Designing a minibinder against a bacterial GNAT family N-acetyltransferase

The target is a bacterial N-acetyltransferase of the GNAT family, whose members transfer acetyl groups from acetyl-CoA. Its binding site spans helices, strands and loops, mixing hydrophobic side chains with charged ones.

Target sequence: MASLGTVSDRTPELIEQLVSVWERSVRATHAFLSEEEVAEIKPFVPQALMGVETLVVAAKDGEPVGFMGVESGRLEMLFLDPAARGHGLGRRLLEHGIARLGVTELTVNEQNPQAVGFYEHLGFKTYRRTELGEEGRPYPLLYMRL

The starting binder has 65 residues: MIKLKDFVKKMAEKFRMTPSQTELYKEAVIKLNGYPNENVELDEKQQKKAEAQGYLLRLLLFAPN

Modelled complex:
């Protein structure tokens, strides 16, 4: 069972490990994104990890298998190693965020109905939706809150 | 024409970005487009490209699985 801990020292070694978790996670769900799109964003993941107000890591036998970023009561990031999915880890992380870190809001892509259903099951409800971008890209975002 | 820093503020309001998301967006636009700094002036085409880059960034980092 993975242990959850808030990170006090975001060392370069930890950040590298979390970028790998992020990459494996998004590639497992990349059906609506190309390899090129993932590669374009990957260089900015370290800055996102260093910059988020609170970073919680899930580790199994000392190895990071998931993480959550929280800022100003909003879930900013939630990524799991594919091998760690299906065992309630995402729920444990989010419940920790709600109970201990004041999480009440998040954003999710409408084209990810499994994630939307997950958040709805935990009590989140959509209160705002952005439309397609100026380029007509089909990336509508749902803003959800408790 | 608009300065990148002002365009970033406009996008941050439009998409309700947090401070860390806003800073990350600005840095990503600078690096992806080879801009020298936040004071670069953007024409309409450059603004549309920067907005599209913002959608992709938010999708991959701030809309988890």
């Amino acid at each position: 069972m993975a242990s959850l801990g808030t990170v006090s020292d975001r060392t370069p070694e930890l950040i590298e490990q979390l970028v790998s978790v992020w990459e494996r996670s998004v590639r497992a769900t990349h059906a609506f994104l190309s390899e090129e799109e993932v590669a374009e964003i990957k260089p900015f993941v370290p800055q996102a990890l260093m910059g988020v107000e609170t970073l919680v890591v899930a580790a199994k036998d000392g190895e990071p298998v998931g993480f959550m970023g929280v800022e100003s009561g909003r879930l900013e990031m939630l990524f799991l190693d594919p091998a760690a999915r299906g065992h309630g880890l995402g729920r444990r992380l989010l419940e920790h965020g709600i109970a201990r870190l004041g999480v009440t809001e998040l954003t999710v892509n409408e084209q990810n109905p499994q994630a939307v259903g997950f958040y709805e099951h935990l009590g989140f409800k959509t209160y705002r939706r952005t439309e397609l971008g100026e380029e007509g890209r089909p990336y509508p975002l749902l803003y959800m809150r408790l | 024409m608009i300065k990148l820093k002002d365009f970033v503020k406009k996008m941050a309001e439009k998409f309700r970005m947090t401070p860390s998301q806003t800073e990350l967006y600005k840095e990503a636009v600078i690096k992806l487009n080879g801009y020298p700094n936040e004071n670069v002036e953007l024409d309409e085409k450059q603004q549309k490209k920067a907005e599209a880059q913002g959608y992709l960034l938010r999708l991959l980092l701030f809309a988890p699985n």

All structures and binding outcomes here are computer predictions, not measurements. Each mutant is built on the incumbent, the best design so far, and ranked against it. Substitutions are always in the binder.

Binder loop residue R16 forms a salt bridge with target E105 and a hydrogen bond with Y127, while L57, in helix 3, touches target I41. How does R16F/L57E affect the predicted favourability of binding? It is essentially unaffected, so the start remains the incumbent. F16 trades those polar bonds for contact with target R128, and E57 hardly reaches I41. Neither original side chain seems essential.

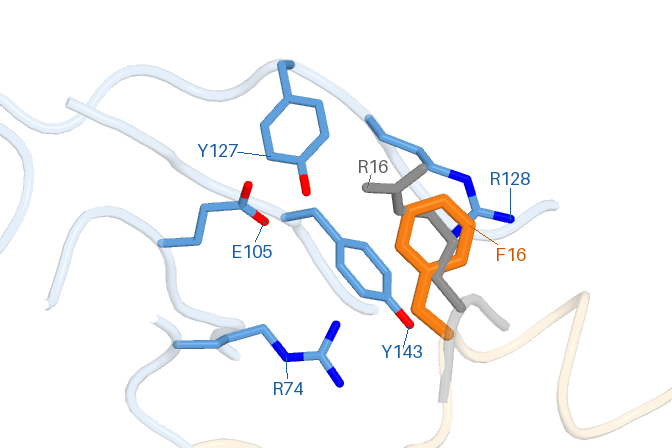
R16F beside target R74, E105, Y127, R128 and Y143, with the old side chain gray, the new one orange and target residues blue. The close-ups each come from a single predicted structure, whose polar contacts are dashed; the description keeps to bonds found in a majority of the models.

In helix 3, L61 nestles among target W22, I41, V45 and A48, and in the tail, P64 meets target L78. If we make L61K/P64S, do we lose affinity? Yes, predicted affinity falls sharply. K61 leaves the hydrophobic patch to pair with target E76, and S64 only grazes L78. A salt bridge may be poor compensation for the nonpolar contacts lost, though either substitution could be responsible.

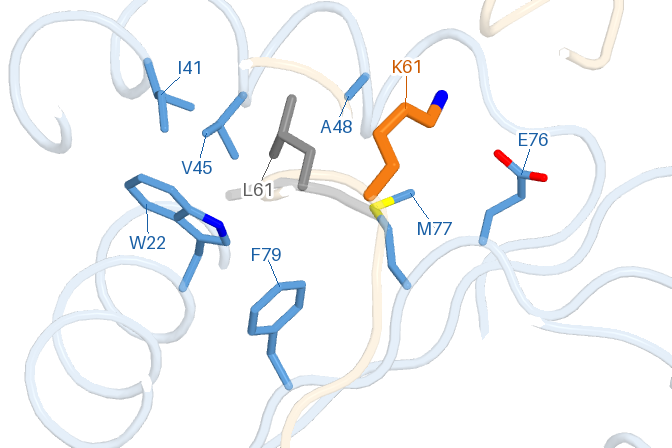
L61K with target W22, I41, V45, A48 and E76.

Besides its side-chain bonds, R16 has a backbone hydrogen bond to target R74, and E27, in helix 2, touches target Q47. Is R16G/E27T a gain-of-affinity pair? No, modelled affinity is about the same. G16 keeps the backbone bond and T27 still meets Q47, again suggesting that the arginine is dispensable.

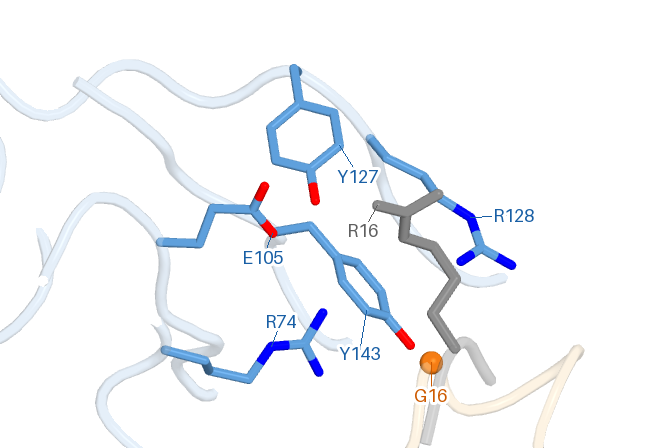
R16G with target R74, E105, Y127 and Y143.

S20, early in helix 2, hydrogen-bonds to target E71 and E76. Does R16V/S20Y, which also replaces that arginine, bind more tightly than the incumbent? No, predicted binding is essentially unchanged. V16 touches only target Y143, while Y20 spreads over target G51 and V52 and bonds to the A48 backbone. Gains and losses may cancel.

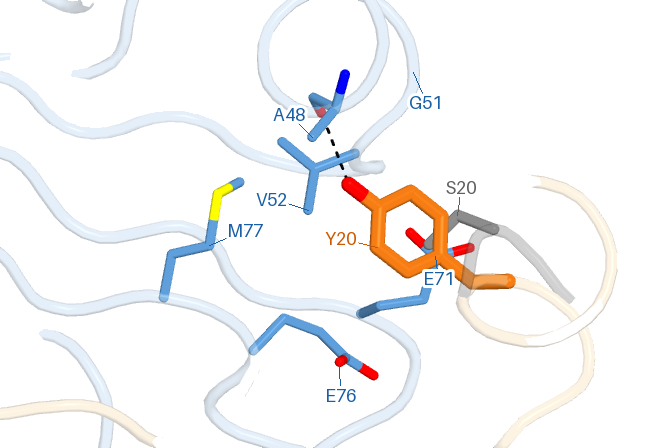
S20Y with target A48, G51, V52, E71 and E76.

Y55, in helix 3, lies against target L132 and Y139, and L61 occupies the patch around target W22. Would Y55Q/L61V make the binder better? Probably, yes, and this mutant becomes the incumbent. Q55 keeps only L132, V61 merely skims the patch, and binder F62 gains a backbone hydrogen bond to target T107. Less bulk may let the helix settle differently, but neither substitution can be credited alone.

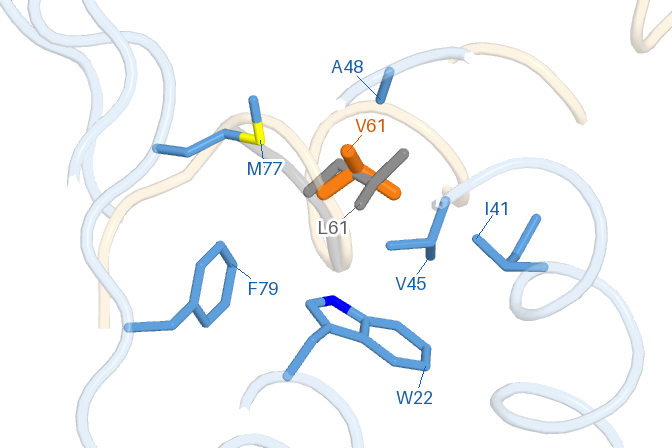
L61V with target W22, I41, V45 and A48.

In the tail, P64 now touches target L75, M77 and L78, and N65 bonds to target S25 and the L78 backbone. True or false: P64I/N65I would cost some binding? False; predicted binding is retained. I64 extends to target V108 and Y119, while I65 meets target T29 and H30 and keeps the backbone bond. The extra nonpolar contact brings no clear net benefit.

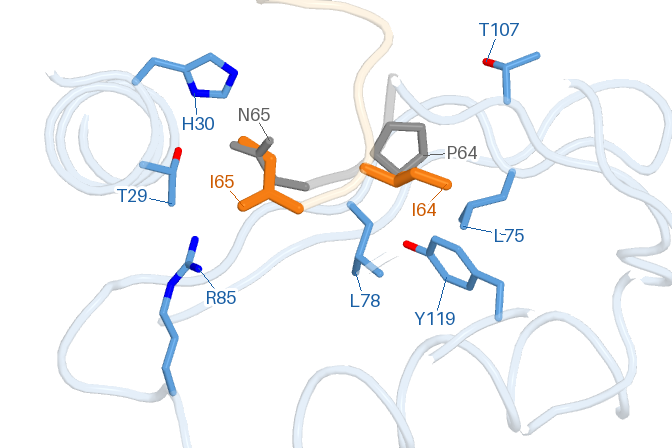
P64I/N65I with target T29, H30, L75, L78 and Y119.

F15, in helix 1, rests on target T130, and A63, in the tail, on target V108. What does F15I/A63P do to the computed favourability of binding? It goes down. I15 meets target L132, P63 meets target L75, L78 and Y119, and binder F62 loses its bond to T107. Proline may constrain the neighbouring backbone unfavourably, although F15I could contribute.

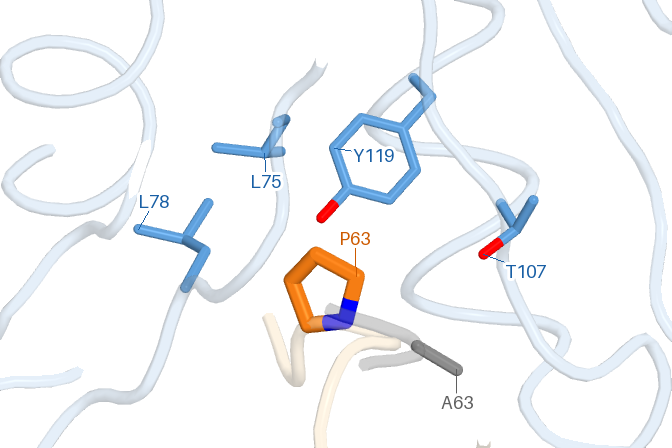
A63P with target L75, L78, T107 and Y119, the old binder laid onto the new pose.

Binder L57 leans on target I41. If we make L57M, do we lose affinity? No, predicted affinity is kept. M57 touches target F44 instead, apparently exchanging one hydrophobic contact for a comparable one.

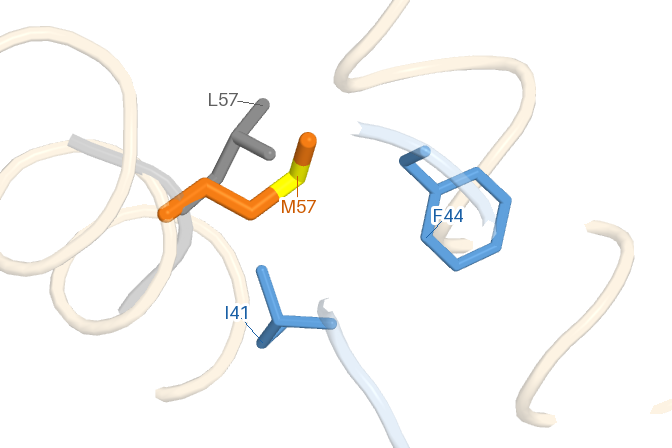
L57M with target I41 and F44.

At opposite ends of helix 2, P19 scarcely reaches target E71, while L32 contacts target E40 and F44. Is P19Y/L32V a gain-of-affinity pair? No, it greatly reduces predicted affinity. Y19 remains peripheral, and V32 keeps F44 but loses E40. So small a change in contacts does not explain so large a drop.

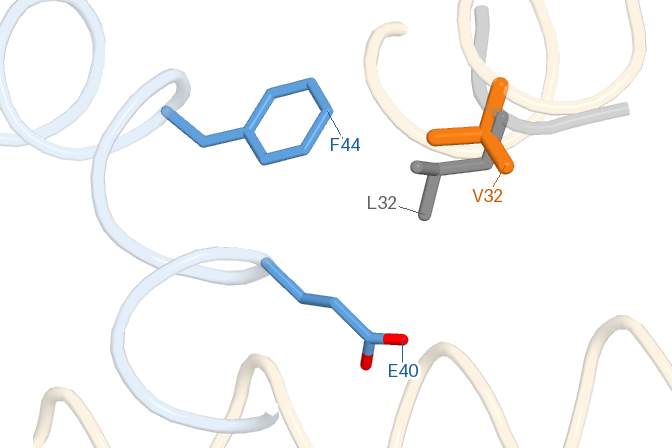
L32V with target E40 and F44.

Midway along helix 2, L24 touches target F44, Q47 and A48. Does the L24V mutant bind more tightly than the incumbent? Yes, it is predicted to, and it is carried forward. V24 gives up F44 but keeps the other two, and binder E23 gains a backbone hydrogen bond to Q47. The shorter side chain may let the helix sit closer.

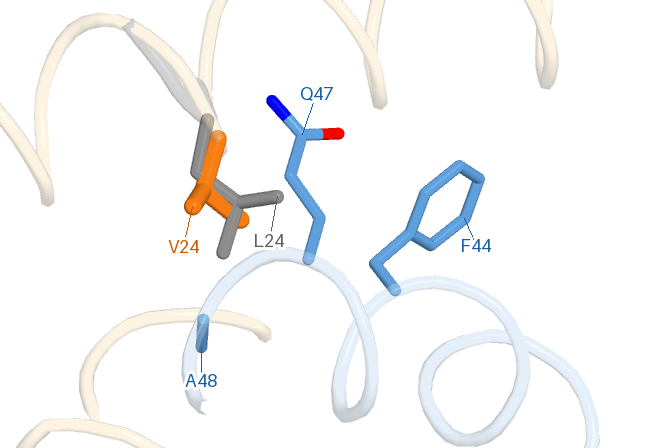
L24V with target F44, Q47 and A48.

F15 still rests on target T130, and F62, ending helix 3, touches target A48. Would F15G/F62V make the binder better? Probably not; it looks worse. The binder shifts, G15 loses T130, and V62 lands by target H30 and F79. One or both aromatic rings may help hold the binder in position.

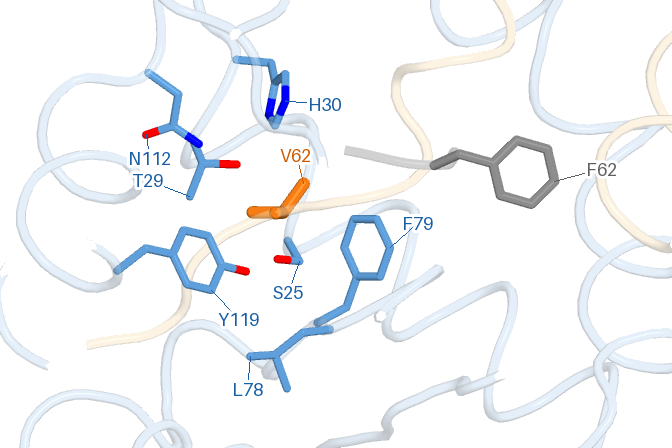
F62V with target T29, H30, L78 and F79, the old binder laid onto the new pose.

In helix 3, L56 contacts target E37 and I41, and L59 contacts target H30, L33, N109 and Y139. True or false: L56R/L59V would cost some binding? False; modelled binding holds. R56 adds a salt bridge to target E40, while V59 keeps only Y139. The charge pair may offset the reduced packing.

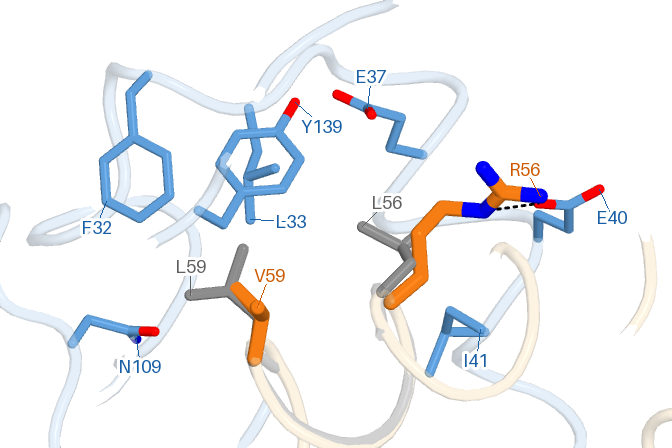
L56R/L59V with target L33, E37, E40, I41 and Y139.

The binder's terminal N65 now hydrogen-bonds to target S25, T29 and N112. How does N65F affect the predicted favourability of binding? It stays about level. F65 lies against target Q114, A115, F118 and Y119 and retains the backbone bond to L78. Asparagine, isoleucine and phenylalanine all make that bond, which may explain the tolerance.

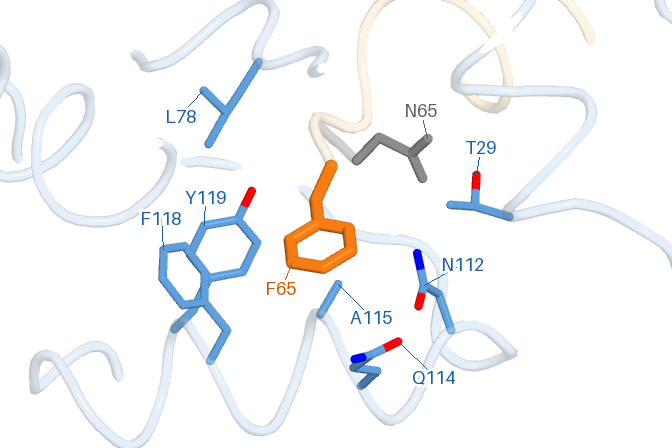
N65F with target L78, N112, A115, F118 and Y119.

R58, in helix 3, touches target L141 and hydrogen-bonds to Y143, while A63 meets target V108. If we make R58A/A63L, do we lose affinity? Yes, computed affinity falls. A58 has no lasting contact, and L63 moves against target T107 and L141, bonding backbone to backbone with E76. Binder P64 loses target E76 and M77, so a displaced tail may matter, as may the missing arginine.

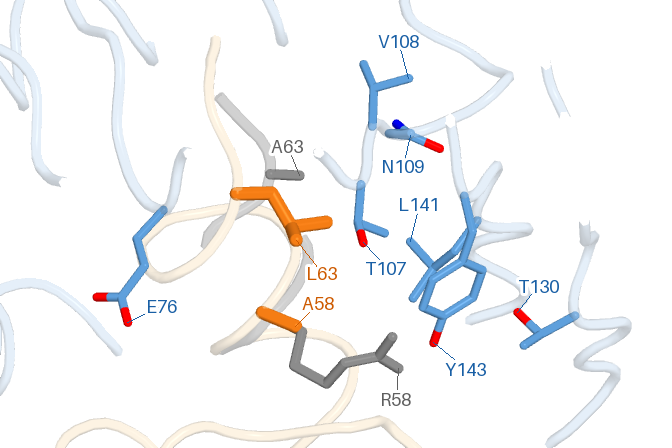
R58A/A63L with target E76, T107, V108, L141 and Y143.

S20 bonds to target E71, and L60, in helix 3, sits among target V26, L33 and I41. Is S20L/L60F a gain-of-affinity pair? No, expected affinity hardly moves. L20 touches target G51, V52 and E76, while F60 exchanges V26 for target H30 and F32. This hydrophobic pocket seems to accommodate a ring as well as a leucine.

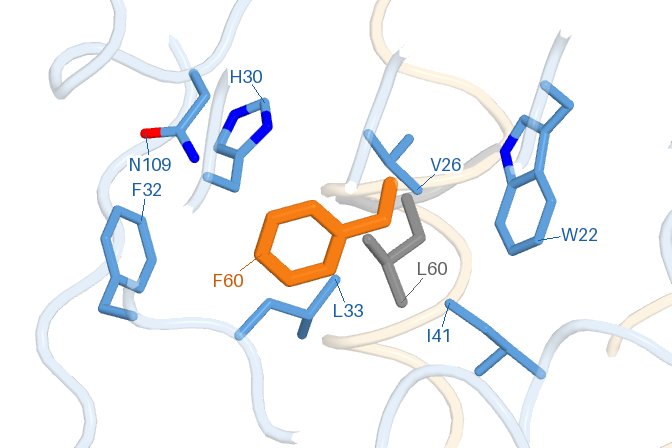
L60F with target W22, V26, H30, F32, L33 and I41.

In helix 2, Q21 touches target E76, and E27 touches target Q47. Does the Q21N/E27T mutant bind more tightly than the incumbent? Yes, predicted binding is tighter, and it takes over. N21 nearly lets go of E76, while T27 hydrogen-bonds to Q47 and reaches target F44. Threonine's hydroxyl and methyl groups plausibly suit those neighbours, but E27T brought no gain alongside R16G, so the credit is uncertain.

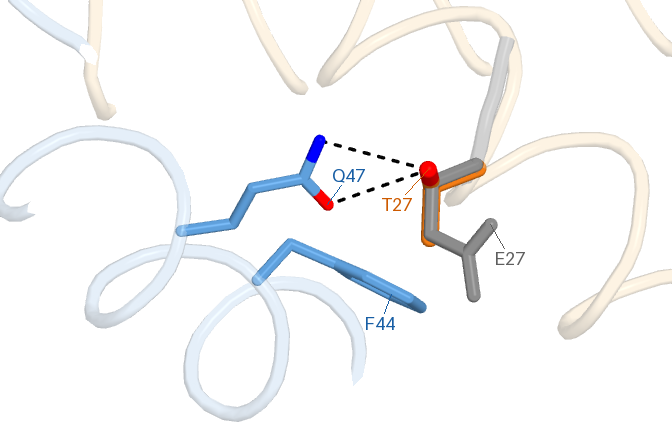
E27T with target F44 and Q47.

Binder L56 now lies against target L33, E37 and I41. Would L56F make the binder better? Probably not; it looks unchanged. F56 adds target R137 and Y139, but binder L59 and L60 both shed contacts, so the ring may gain at its neighbours' expense.

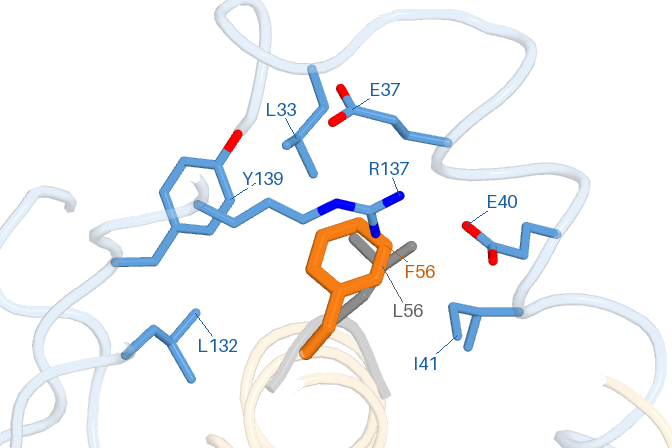
L56F with target L33, E37, I41, R137 and Y139.

Binder V24 fits against target Q47 and A48. True or false: V24A would cost some binding? True, predicted binding weakens. A24 only brushes Q47, and binder T27 loses target F44. Alanine appears too small for a space where leucine may be too large.

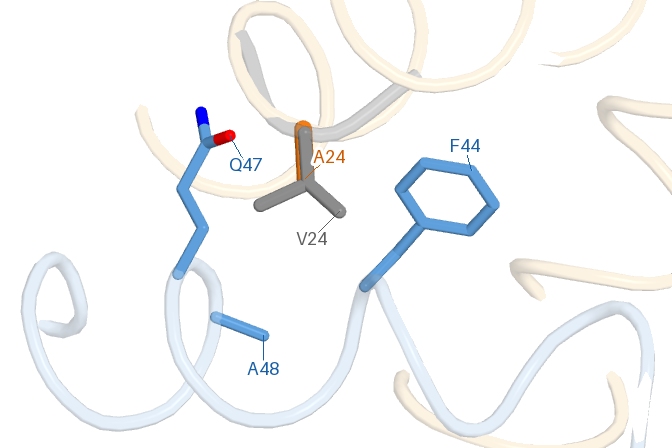
V24A with target F44, Q47 and A48.

The best design overall carries Q21N/L24V/E27T/Y55Q/L61V and is predicted to bind far better than the start: MIKLKDFVKKMAEKFRMTPSNTEVYKTAVIKLNGYPNENVELDEKQQKKAEAQGQLLRLLVFAPN

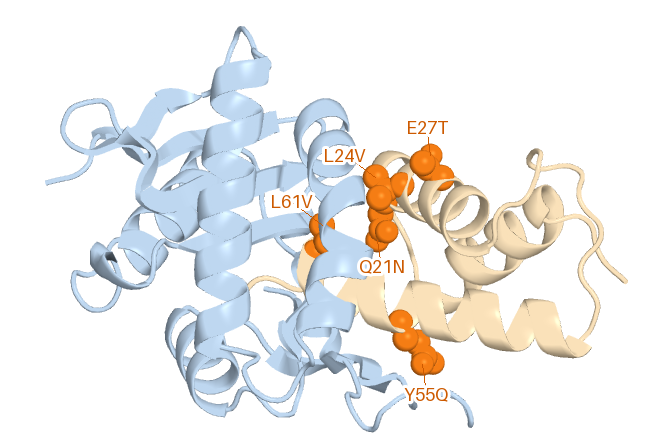
The final complex, with the target pale blue, the binder pale orange and side chains that differ from the start as orange spheres.

What does this target want from a binder? The predictions favour compact side chains where helix 2 crosses target F44, Q47 and A48: valine at 24 and, less certainly, threonine at 27 together with asparagine at 21. Helix 3 supplies hydrophobic residues at 56, 59 and 60 to the surface around target L33 and I41, and does better with Q55 and V61 together than with the bulkier originals. Backbone hydrogen bonds join binder 15, 60, 62 and 65 to target Y143, W22, T107 and L78, respectively. Binder positions 16, 20, 57 and 65 accept varied side chains, and larger rings at 56, 60 or 65 show no clear advantage.

The predictions disfavour alanine at 24 and, most strongly, the pairs L61K/P64S and P19Y/L32V. Although only paired substitutions support the advice, they also favour keeping F15, R58, F62 and a small alanine at 63.